A tyrosine just after the start of the chain marks one edge of a site on the bacterial large ribosomal subunit protein bL21. The site spans strands and loops, mixing aliphatic side chains and prolines with arginines and glutamates. The binder is an 82-residue minibinder that faces it with four strands.

Target sequence: MYAIFEDGSHQFRAREGDLITVDRRDGDDGDEIVFDKVLLLAGTDGEPTIGTPLVAGAKVVAKVVRQFRAKKIVIRKFRRRKGYRRKRGHRQSYTTVQITRIQPS

Starting binder sequence: SLMYILERLKRFLRERLSPDHSVTAFADGNSGFIIMKKGGQKIIIEIDYDKRRAKIHAFLVKSPNFKRIAKQAFELAKELLQ

Folding the sequences together gives this model.
């Protein structure tokens, strides 16, 4: 059995034991996180359960594994030109979680 | 293959839907889903490759263009499953 859930503007497939990287959530390693925007449940012999728009009462439970930031990307230019703009570095923060259980309702 | 169908559908949708739509594909075994969203509007195409069957689910869809393009992707899915 797996769930497809939404967190922010992104969708994720979750199966028990999966490692999933989401946008930053507060928490230390081992802290529990609950994702309650479940779009569907599938991966059984029966028909999938499709949310309308969400599967009511369904939850995906996970634990924090690590917090990290994306690598800064630096574009090096070898052309001579005036007015080279400074790049503003941006590093998006992420949380890796491990799915501990899926609660269908 | 299911992955070929999902990639064809993603490409079809991304070429026709504006960037404010999200289009995500998921597969597990021979079951697949395309999830399309714009604001509170959601359309899901489910594919059962073993049964050669597709279903479409729409929720709170008000955009005629979104609905039309998603239906075209659904028809493409049925064609690719033959």
């Amino acid at each position: 059995m797996y769930a497809i859930f939404e967190d922010g503007s992104h969708q994720f497939r979750a199966r028990e034991g999966d490692l999933i990287t989401v946008d930053r959530r507060d928490g230390d390693d081992g802290d529990e996180i609950v994702f309650d925007k479940v779009l569907l449940l599938a991966g059984t012999d029966g028909e999938p359960t499709i949310g309308t728009p969400l599967v009511a009462g369904a939850k995906v439970v996970a634990k924090v594994v690590r917090q990290f930031r994306a690598k800064k990307i630096v574009i090096r230019k070898f052309r001579r030109r005036k007015g080279y703009r400074r790049k503003r570095g941006h590093r998006q923060s992420y949380t890796t979680v491990q799915i501990t259980r899926i609660q269908p309702s | 293959s299911l992955m070929y169908i999902l990639e064809r559908l993603k490409r079809f949708l991304r070429e026709r839907l504006s960037p404010d739509h999200s289009v995500t594909a998921f597969a597990d075994g021979n079951s697949g889903f395309i999830i399309m969203k714009k604001g509170g509007q959601k359309i899901i195409i489910e594919i059962d490759y073993d049964k050669r069957r597709a279903k479409i689910h729409a929720f709170l869809v008000k955009s005629p263009n979104f609905k039309r393009i998603a239906k075209q992707a659904f028809e493409l899915a049925k064609e690719l499953l033959q």

All structures, and all judgments of whether a mutation strengthens, weakens or preserves binding, are computed rather than measured. Each variant is built on and compared with the parent sequence, meaning the best design up to that point.

When Thr24Asn/Glu46Trp/Phe59Ala is introduced into the starting sequence, predicted binding improves. On the binder's third strand, Glu46 sits near the like charge of target Glu47, whereas Trp46 packs against that glutamate and Pro48. Asn24 keeps the hydrogen bond to target Gln11, Ala59 still meets target Thr52 and Pro53, and binder Leu60 now reaches that proline. Trading repulsion for packing is a plausible source of the gain, though no mutation is isolated. All three are carried forward.

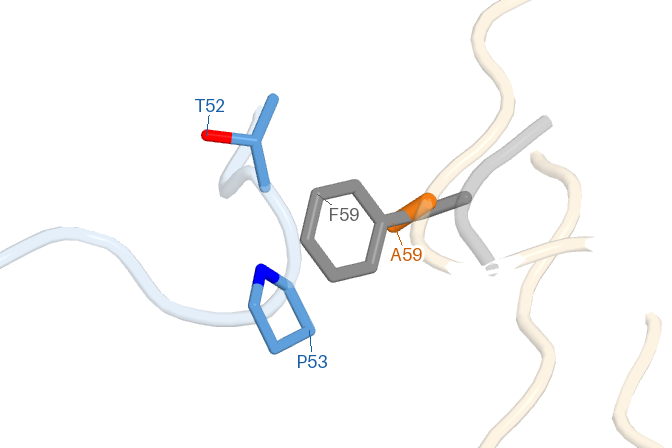
Phe59Ala beside target Thr52 and Pro53, with the old side chain gray, the new one orange and target residues blue. In every panel, a dashed line is a polar contact in that particular model; only those that persist from model to model count as bonds in the text.

Binding is evaluated for Asp28Ala/Ile35Lys/His57Ile, which hurts it severely in the prediction. No reliable bound arrangement emerges. In the parent sequence, Asp28 lies against target Tyr2 and pairs with Arg15, Ile35 covers target Ile4 and Leu39, and His57 rests on target Ile50. Removing a salt bridge and placing a charge on a nonpolar patch could both be costly. The parent sequence stays.

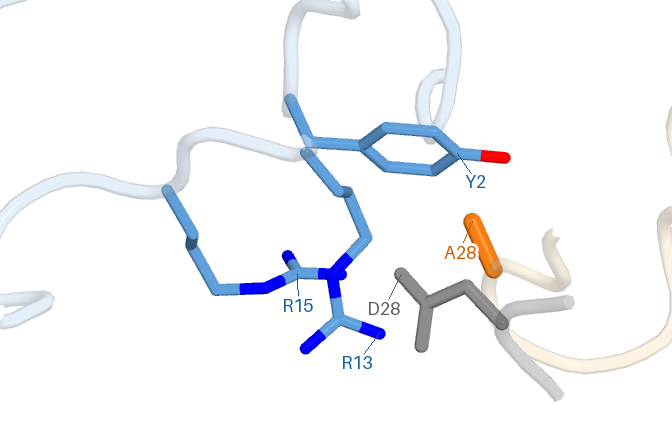
Asp28Ala, laid onto the parent's pose, with target Tyr2, Arg13 and Arg15.

Modelled engagement of the target by the Phe33Arg/His57Trp variant wanes sharply, and the binder cannot be placed with confidence. Phe33, on the second strand, ordinarily nestles among target Tyr2, Ile4, Leu40, Ala42, Pro48 and Ile50. Arginine probably suits this largely hydrophobic surface poorly, and tryptophan may crowd target Ile50. Neither mutation is kept.

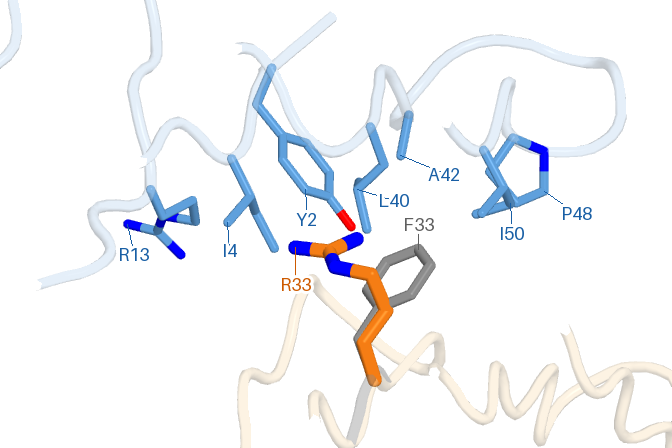
Phe33Arg, laid onto the parent's pose, among target Tyr2, Ile4, Leu40, Ala42, Pro48 and Ile50.

When Ser31Asp/Asp50Arg enters the parent sequence, predicted binding improves greatly. Ser31, on the second strand, only grazes target Tyr2, while Asp31 hydrogen-bonds to it, and binder Asp28 gains packing against target Arg13. A carboxylate is a good acceptor for a tyrosine hydroxyl, which may explain the gain. Binder loop position 50 has no lasting target contact before or after, but an indirect contribution cannot be excluded. Both mutations are carried forward.

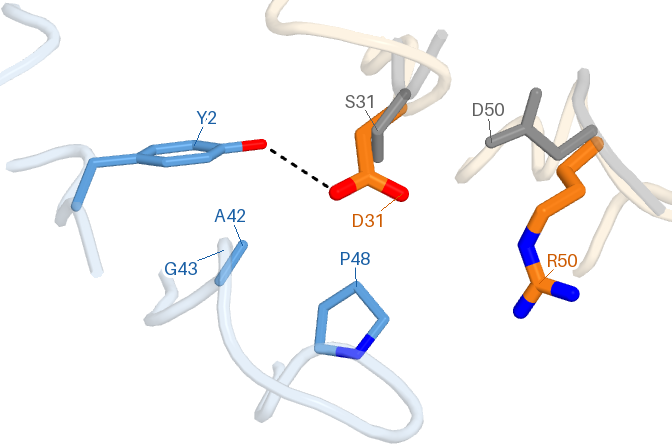
Ser31Asp/Asp50Arg, shown with target Tyr2, Ala42, Gly43 and Pro48.

Binding is computed for Asp28Phe, which hurts it. The ring on the first strand packs against target Tyr2, Ile4 and Arg13, but the salt bridges to Arg13 and Arg15 disappear. Binder Phe26 also loses target Phe12, and binder Phe33 loses target Tyr2. Added nonpolar surface apparently cannot replace charge pairing here, so Asp28 stays.

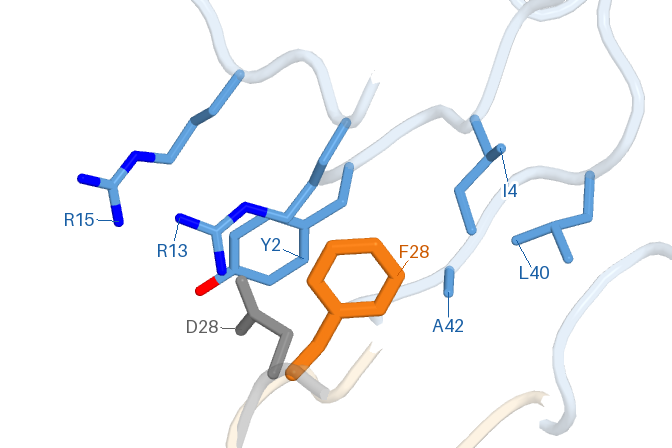
Asp28Phe with target Tyr2, Ile4, Arg13 and Arg15.

Predicted engagement by the Phe33Ile variant wanes. Phenylalanine spans target Tyr2, Ile4, Leu40, Ala42 and Pro48, whereas isoleucine reaches only Tyr2. Binder Ile35 and Lys42 lose target Leu39, and binder Ile44 loses target Leu40. New contacts, including a hydrogen bond from Lys42 to the backbone of target Pro53, do not compensate. Hydrophobicity alone seems insufficient without the reach of the flat ring, and Phe33 is retained.

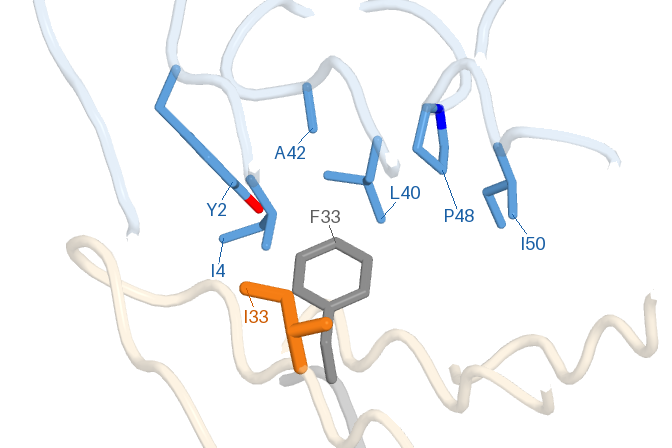
Phe33Ile with target Tyr2, Ile4, Leu40, Ala42, Pro48 and Ile50.

When Asp28Tyr is introduced, modelled binding weakens. The tyrosine lies against target Tyr2, Arg13 and Arg15 and hydrogen-bonds to Arg15, while binder Lys42 gains a hydrogen bond to the target backbone at Pro53. As with phenylalanine, the salt bridges are gone, suggesting that a neutral hydrogen bond is an incomplete substitute. The parent sequence is unchanged.

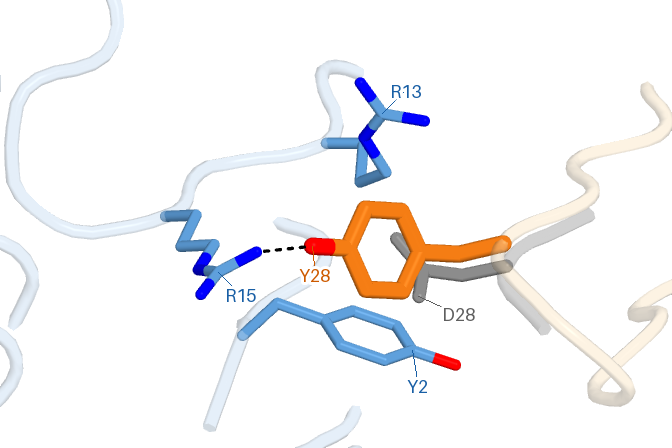
Asp28Tyr with target Tyr2, Arg13 and Arg15.

Evaluation of Ile35Met/Lys42Ala/Lys55Tyr predicts a large loss of binding. The variant has no dependable docked structure, so only the old contacts offer clues. Ile35 covers target Ile4 and Leu39, Lys42 lies along target Leu39 and Pro53, and Lys55 pairs with target Glu47. Disturbing packing and a charge pair together may be too much, and the set is dropped.

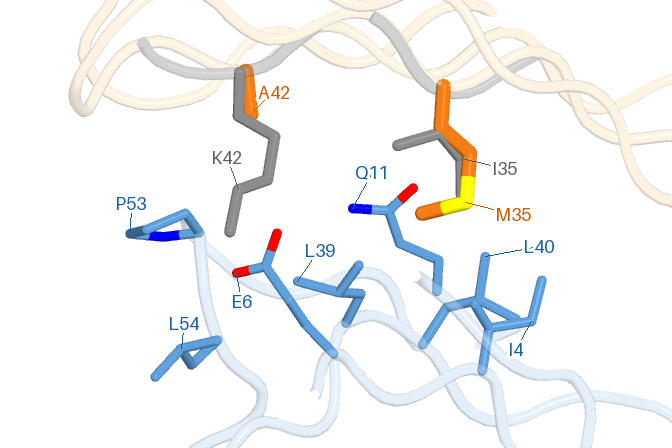
Ile35Met/Lys42Ala with target Ile4, Glu6, Gln11, Leu39, Leu40 and Pro53.

Computed engagement by the Phe26Leu/Trp46Ser/His57Asp variant falls steeply, leaving its position on the target uncertain. Each mutation removes a ring: Phe26 from target Ile4, Gln11, Phe12 and Arg13, Trp46 from target Glu47 and Pro48, and His57 from target Ile50. Lost packing is a likely cause, perhaps compounded by a carboxylate beside that isoleucine. None is kept.

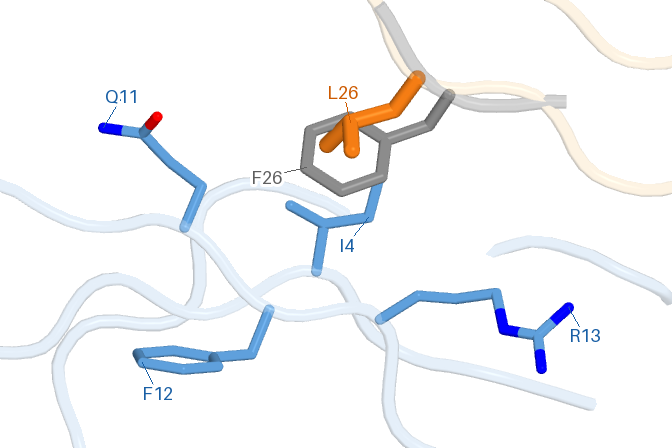
Phe26Leu with target Ile4, Gln11, Phe12 and Arg13.

When Ile35Met/Ala59Tyr is placed in the parent sequence, predicted binding is greatly weakened. Met35 still touches target Ile4 and Leu39, and Tyr59 still touches target Thr52 and Pro53. The losses appear on the binder's third strand, where Lys42 leaves target Leu39 and Ile44 leaves target Leu40 and Ile50. The longer side chains may hold the sheet away from the target, though their effects cannot be separated. Both are discarded.

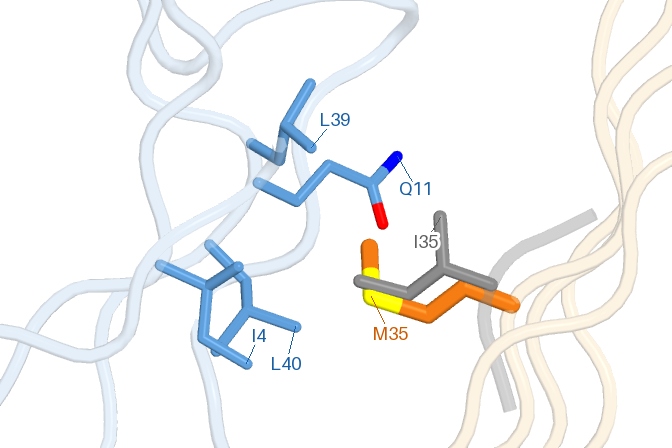
Ile35Met with target Ile4, Gln11, Leu39 and Leu40.

Binding is modelled for Trp46Phe/Leu60Gly/Lys62Ile, which hurts it. The smaller ring at position 46 keeps target Pro48 but loses Glu47, and Gly60 gives up target Pro53. Binder loop position 62 makes no stable contact either way. Binder Arg53 also loses its salt bridge to target Glu47, and binder Ile44 loses target Leu40. Thinner coverage of the target's loop may explain the decline, and the parent sequence stands.

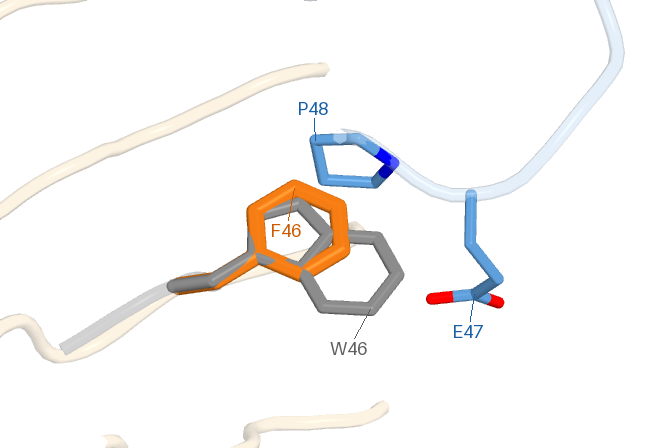
Trp46Phe with target Glu47 and Pro48.

Engagement by the Asp28Leu/Lys37Gln/Ile44Leu variant is predicted to drop sharply. Leu28 touches target Tyr2 and Arg15 but cannot form salt bridges. Gln37 trades a salt bridge with target Glu6 for a hydrogen bond to Gln11, and Leu44 keeps target Ile50 but loses Leu40. Binder Phe26, Asp31 and Ile35 also lose their contacts with target Phe12, Tyr2 and Leu39, respectively. The damage probably reflects both electrostatics and packing, and nothing is carried forward.

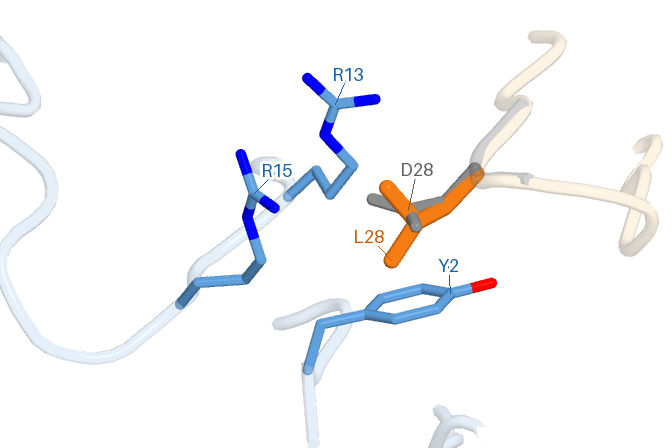
Asp28Leu with target Tyr2, Arg13 and Arg15.

When Phe26Leu/Ile44Val/Lys55Tyr is introduced, computed binding is much weaker. Leu26 retains target Ile4 but no longer covers Gln11, Phe12 or Arg13, and the shorter Val44 keeps target Ile50 without Leu40. Tyr55 finds no steady partner, and target Glu47 loses its salt bridges to binder positions 53 and 55. Binder Lys42 swaps packing on target Leu39 for a hydrogen bond to its backbone. Reduced coverage and lost charge pairing plausibly add up, and the variant is set aside.

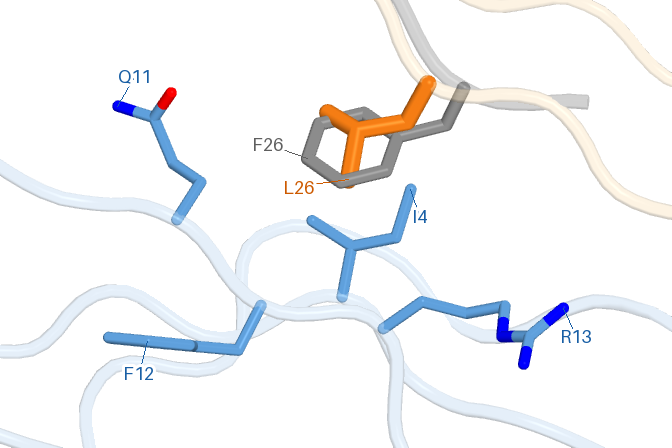
Phe26Leu shown against target Ile4, Gln11, Phe12 and Arg13.

Binding is evaluated for Trp46His/His57Tyr/Leu60Gly, which is predicted to hurt it. The binder shifts on the target. His46 leaves target Glu47 and Pro48 and only brushes Tyr2, Tyr57 covers target Pro48 as well as Ile50, and Gly60 leaves target Pro53 and scarcely meets Thr52. Binder Asp31 turns from target Tyr2 to a salt bridge with Arg13, while binder Asp28 and Phe33 lose target Tyr2 and Leu40, respectively. The new contacts apparently do not repay those lost, so the parent sequence remains.

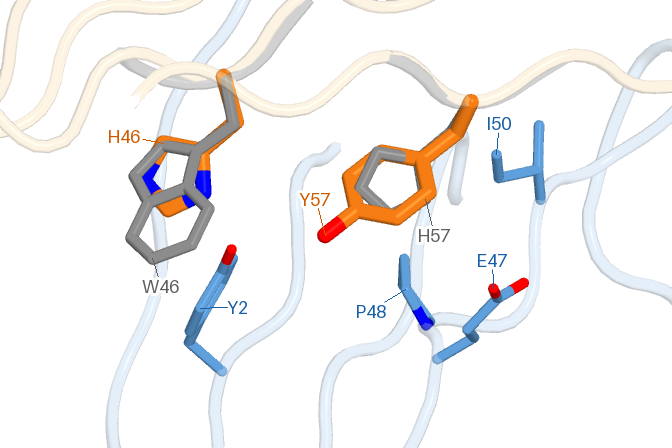
Trp46His/His57Tyr, with the old binder laid onto the new pose, beside target Tyr2, Glu47, Pro48 and Ile50.

Modelled engagement by the Phe26Asp/Asp28Ala/Ile44Met variant wanes drastically, and no trustworthy complex is obtained. The first strand gives up both the ring that lies across target Ile4 and Gln11 through Arg13, and the carboxylate that pairs with target Arg13 and Arg15. These are likely causes, although replacing Ile44 over target Leu40 and Ile50 may contribute. The set is dropped.

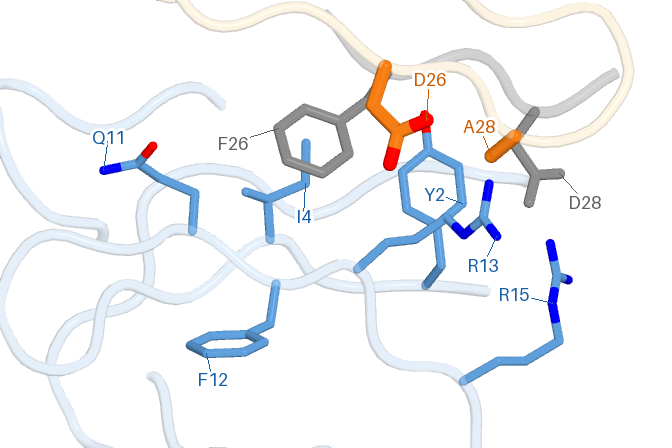
Phe26Asp/Asp28Ala with target Tyr2, Ile4, Gln11, Phe12, Arg13 and Arg15.

When Asp28Asn/Leu60Phe enters the parent sequence, predicted binding weakens. Asn28 preserves packing against target Tyr2 and Arg13, but the salt bridges to Arg13 and Arg15 become hydrogen bonds. Phe60 rests on target Pro53 as leucine does. Because asparagine nearly matches aspartate in shape, the result fits a preference for negative charge, though Phe60 may share responsibility. Neither is kept.

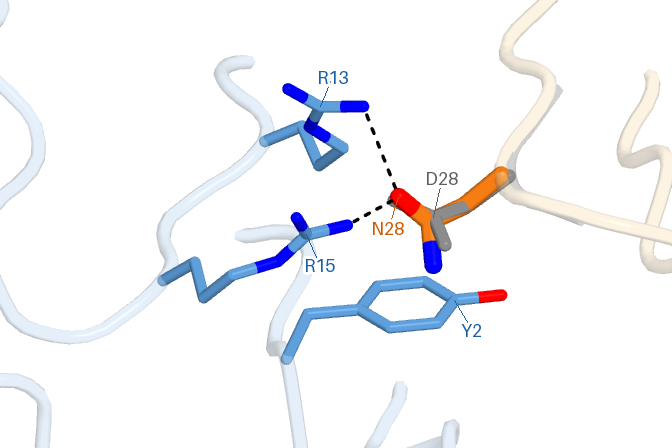
Asp28Asn with target Tyr2, Arg13 and Arg15.

Binding is computed for Ile35Leu/Arg53Asn, which neither helps nor hurts it appreciably. Leu35 contacts target Gln11 instead of Ile4 and Leu39, and Asn53 gives up the salt bridge to target Glu47. The contacts do not readily explain so little change, although binder Lys55 may suffice as that glutamate's partner. The parent sequence is retained.

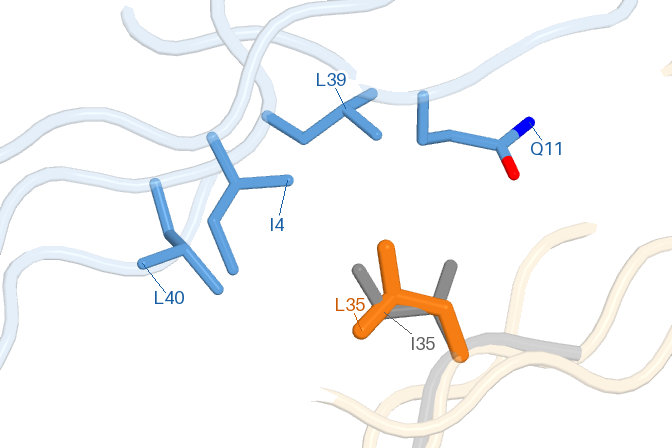
Ile35Leu with target Ile4, Gln11, Leu39 and Leu40.

Predicted engagement by the Lys42Gln variant intensifies. Lysine, on the third strand, lies along target Leu39 and Pro53, whereas glutamine keeps the Pro53 packing and hydrogen-bonds to its backbone. Lysine makes this bond in some other designs, so the advantage may lie in making it with a neutral amide, which is cheaper to shield from water. The mutation is carried forward.

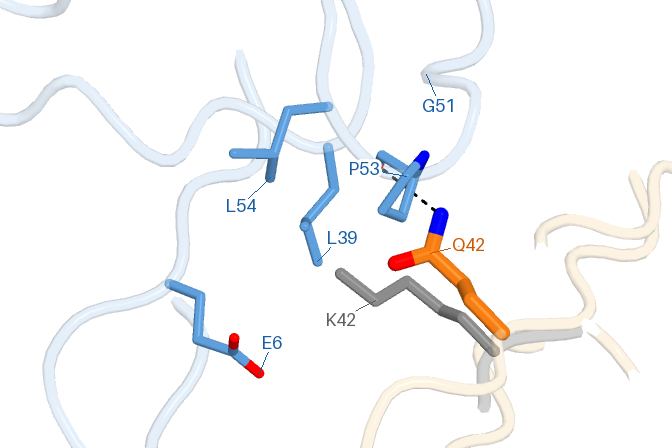
Lys42Gln with target Glu6, Leu39, Gly51, Pro53 and Leu54.

The best design overall carries Thr24Asn/Ser31Asp/Lys42Gln/Glu46Trp/Asp50Arg/Phe59Ala. Its interface is modelled with confidence, and its predicted binding is far better than that of the starting sequence.

Final binder sequence: SLMYILERLKRFLRERLSPDHSVNAFADGNDGFIIMKKGGQQIIIWIDYRKRRAKIHAALVKSPNFKRIAKQAFELAKELLQ

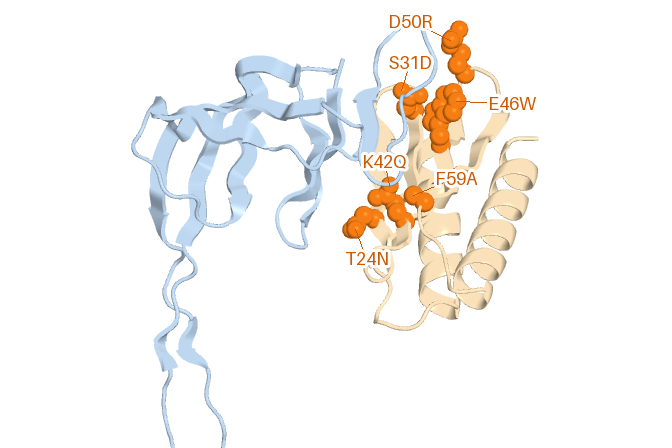
The whole final complex, with the target pale blue, the binder pale orange and side chains that differ from the start as orange spheres.

Against this target, the predictions favor a sheet with a hydrophobic center and matched polar edges. At the center, binder Phe33 reaches target Tyr2, Leu40, Ala42 and Pro48, and isoleucine is an inadequate replacement. They also favor Phe26 along target Gln11 to Arg13, Ile35 and Ile44 over the aliphatic patch, and Trp46, His57 and Leu60 along the target's loop, although that evidence comes from combined mutations. Alanine suffices at binder position 59.

At the edges, the predictions favor aspartate at binder position 28 for target Arg13 and Arg15, an acceptor such as Asp31 for target Tyr2, and glutamine at position 42 for the backbone of target Pro53. Binder Lys37 and Lys55 complement target Glu6 and Glu47, while binder Arg53 appears more dispensable. The changes they disfavor are neutralizing position 28, shrinking the interface's aromatic side chains, putting charge into the hydrophobic center and, more tentatively, placing an acidic residue beside target Glu47.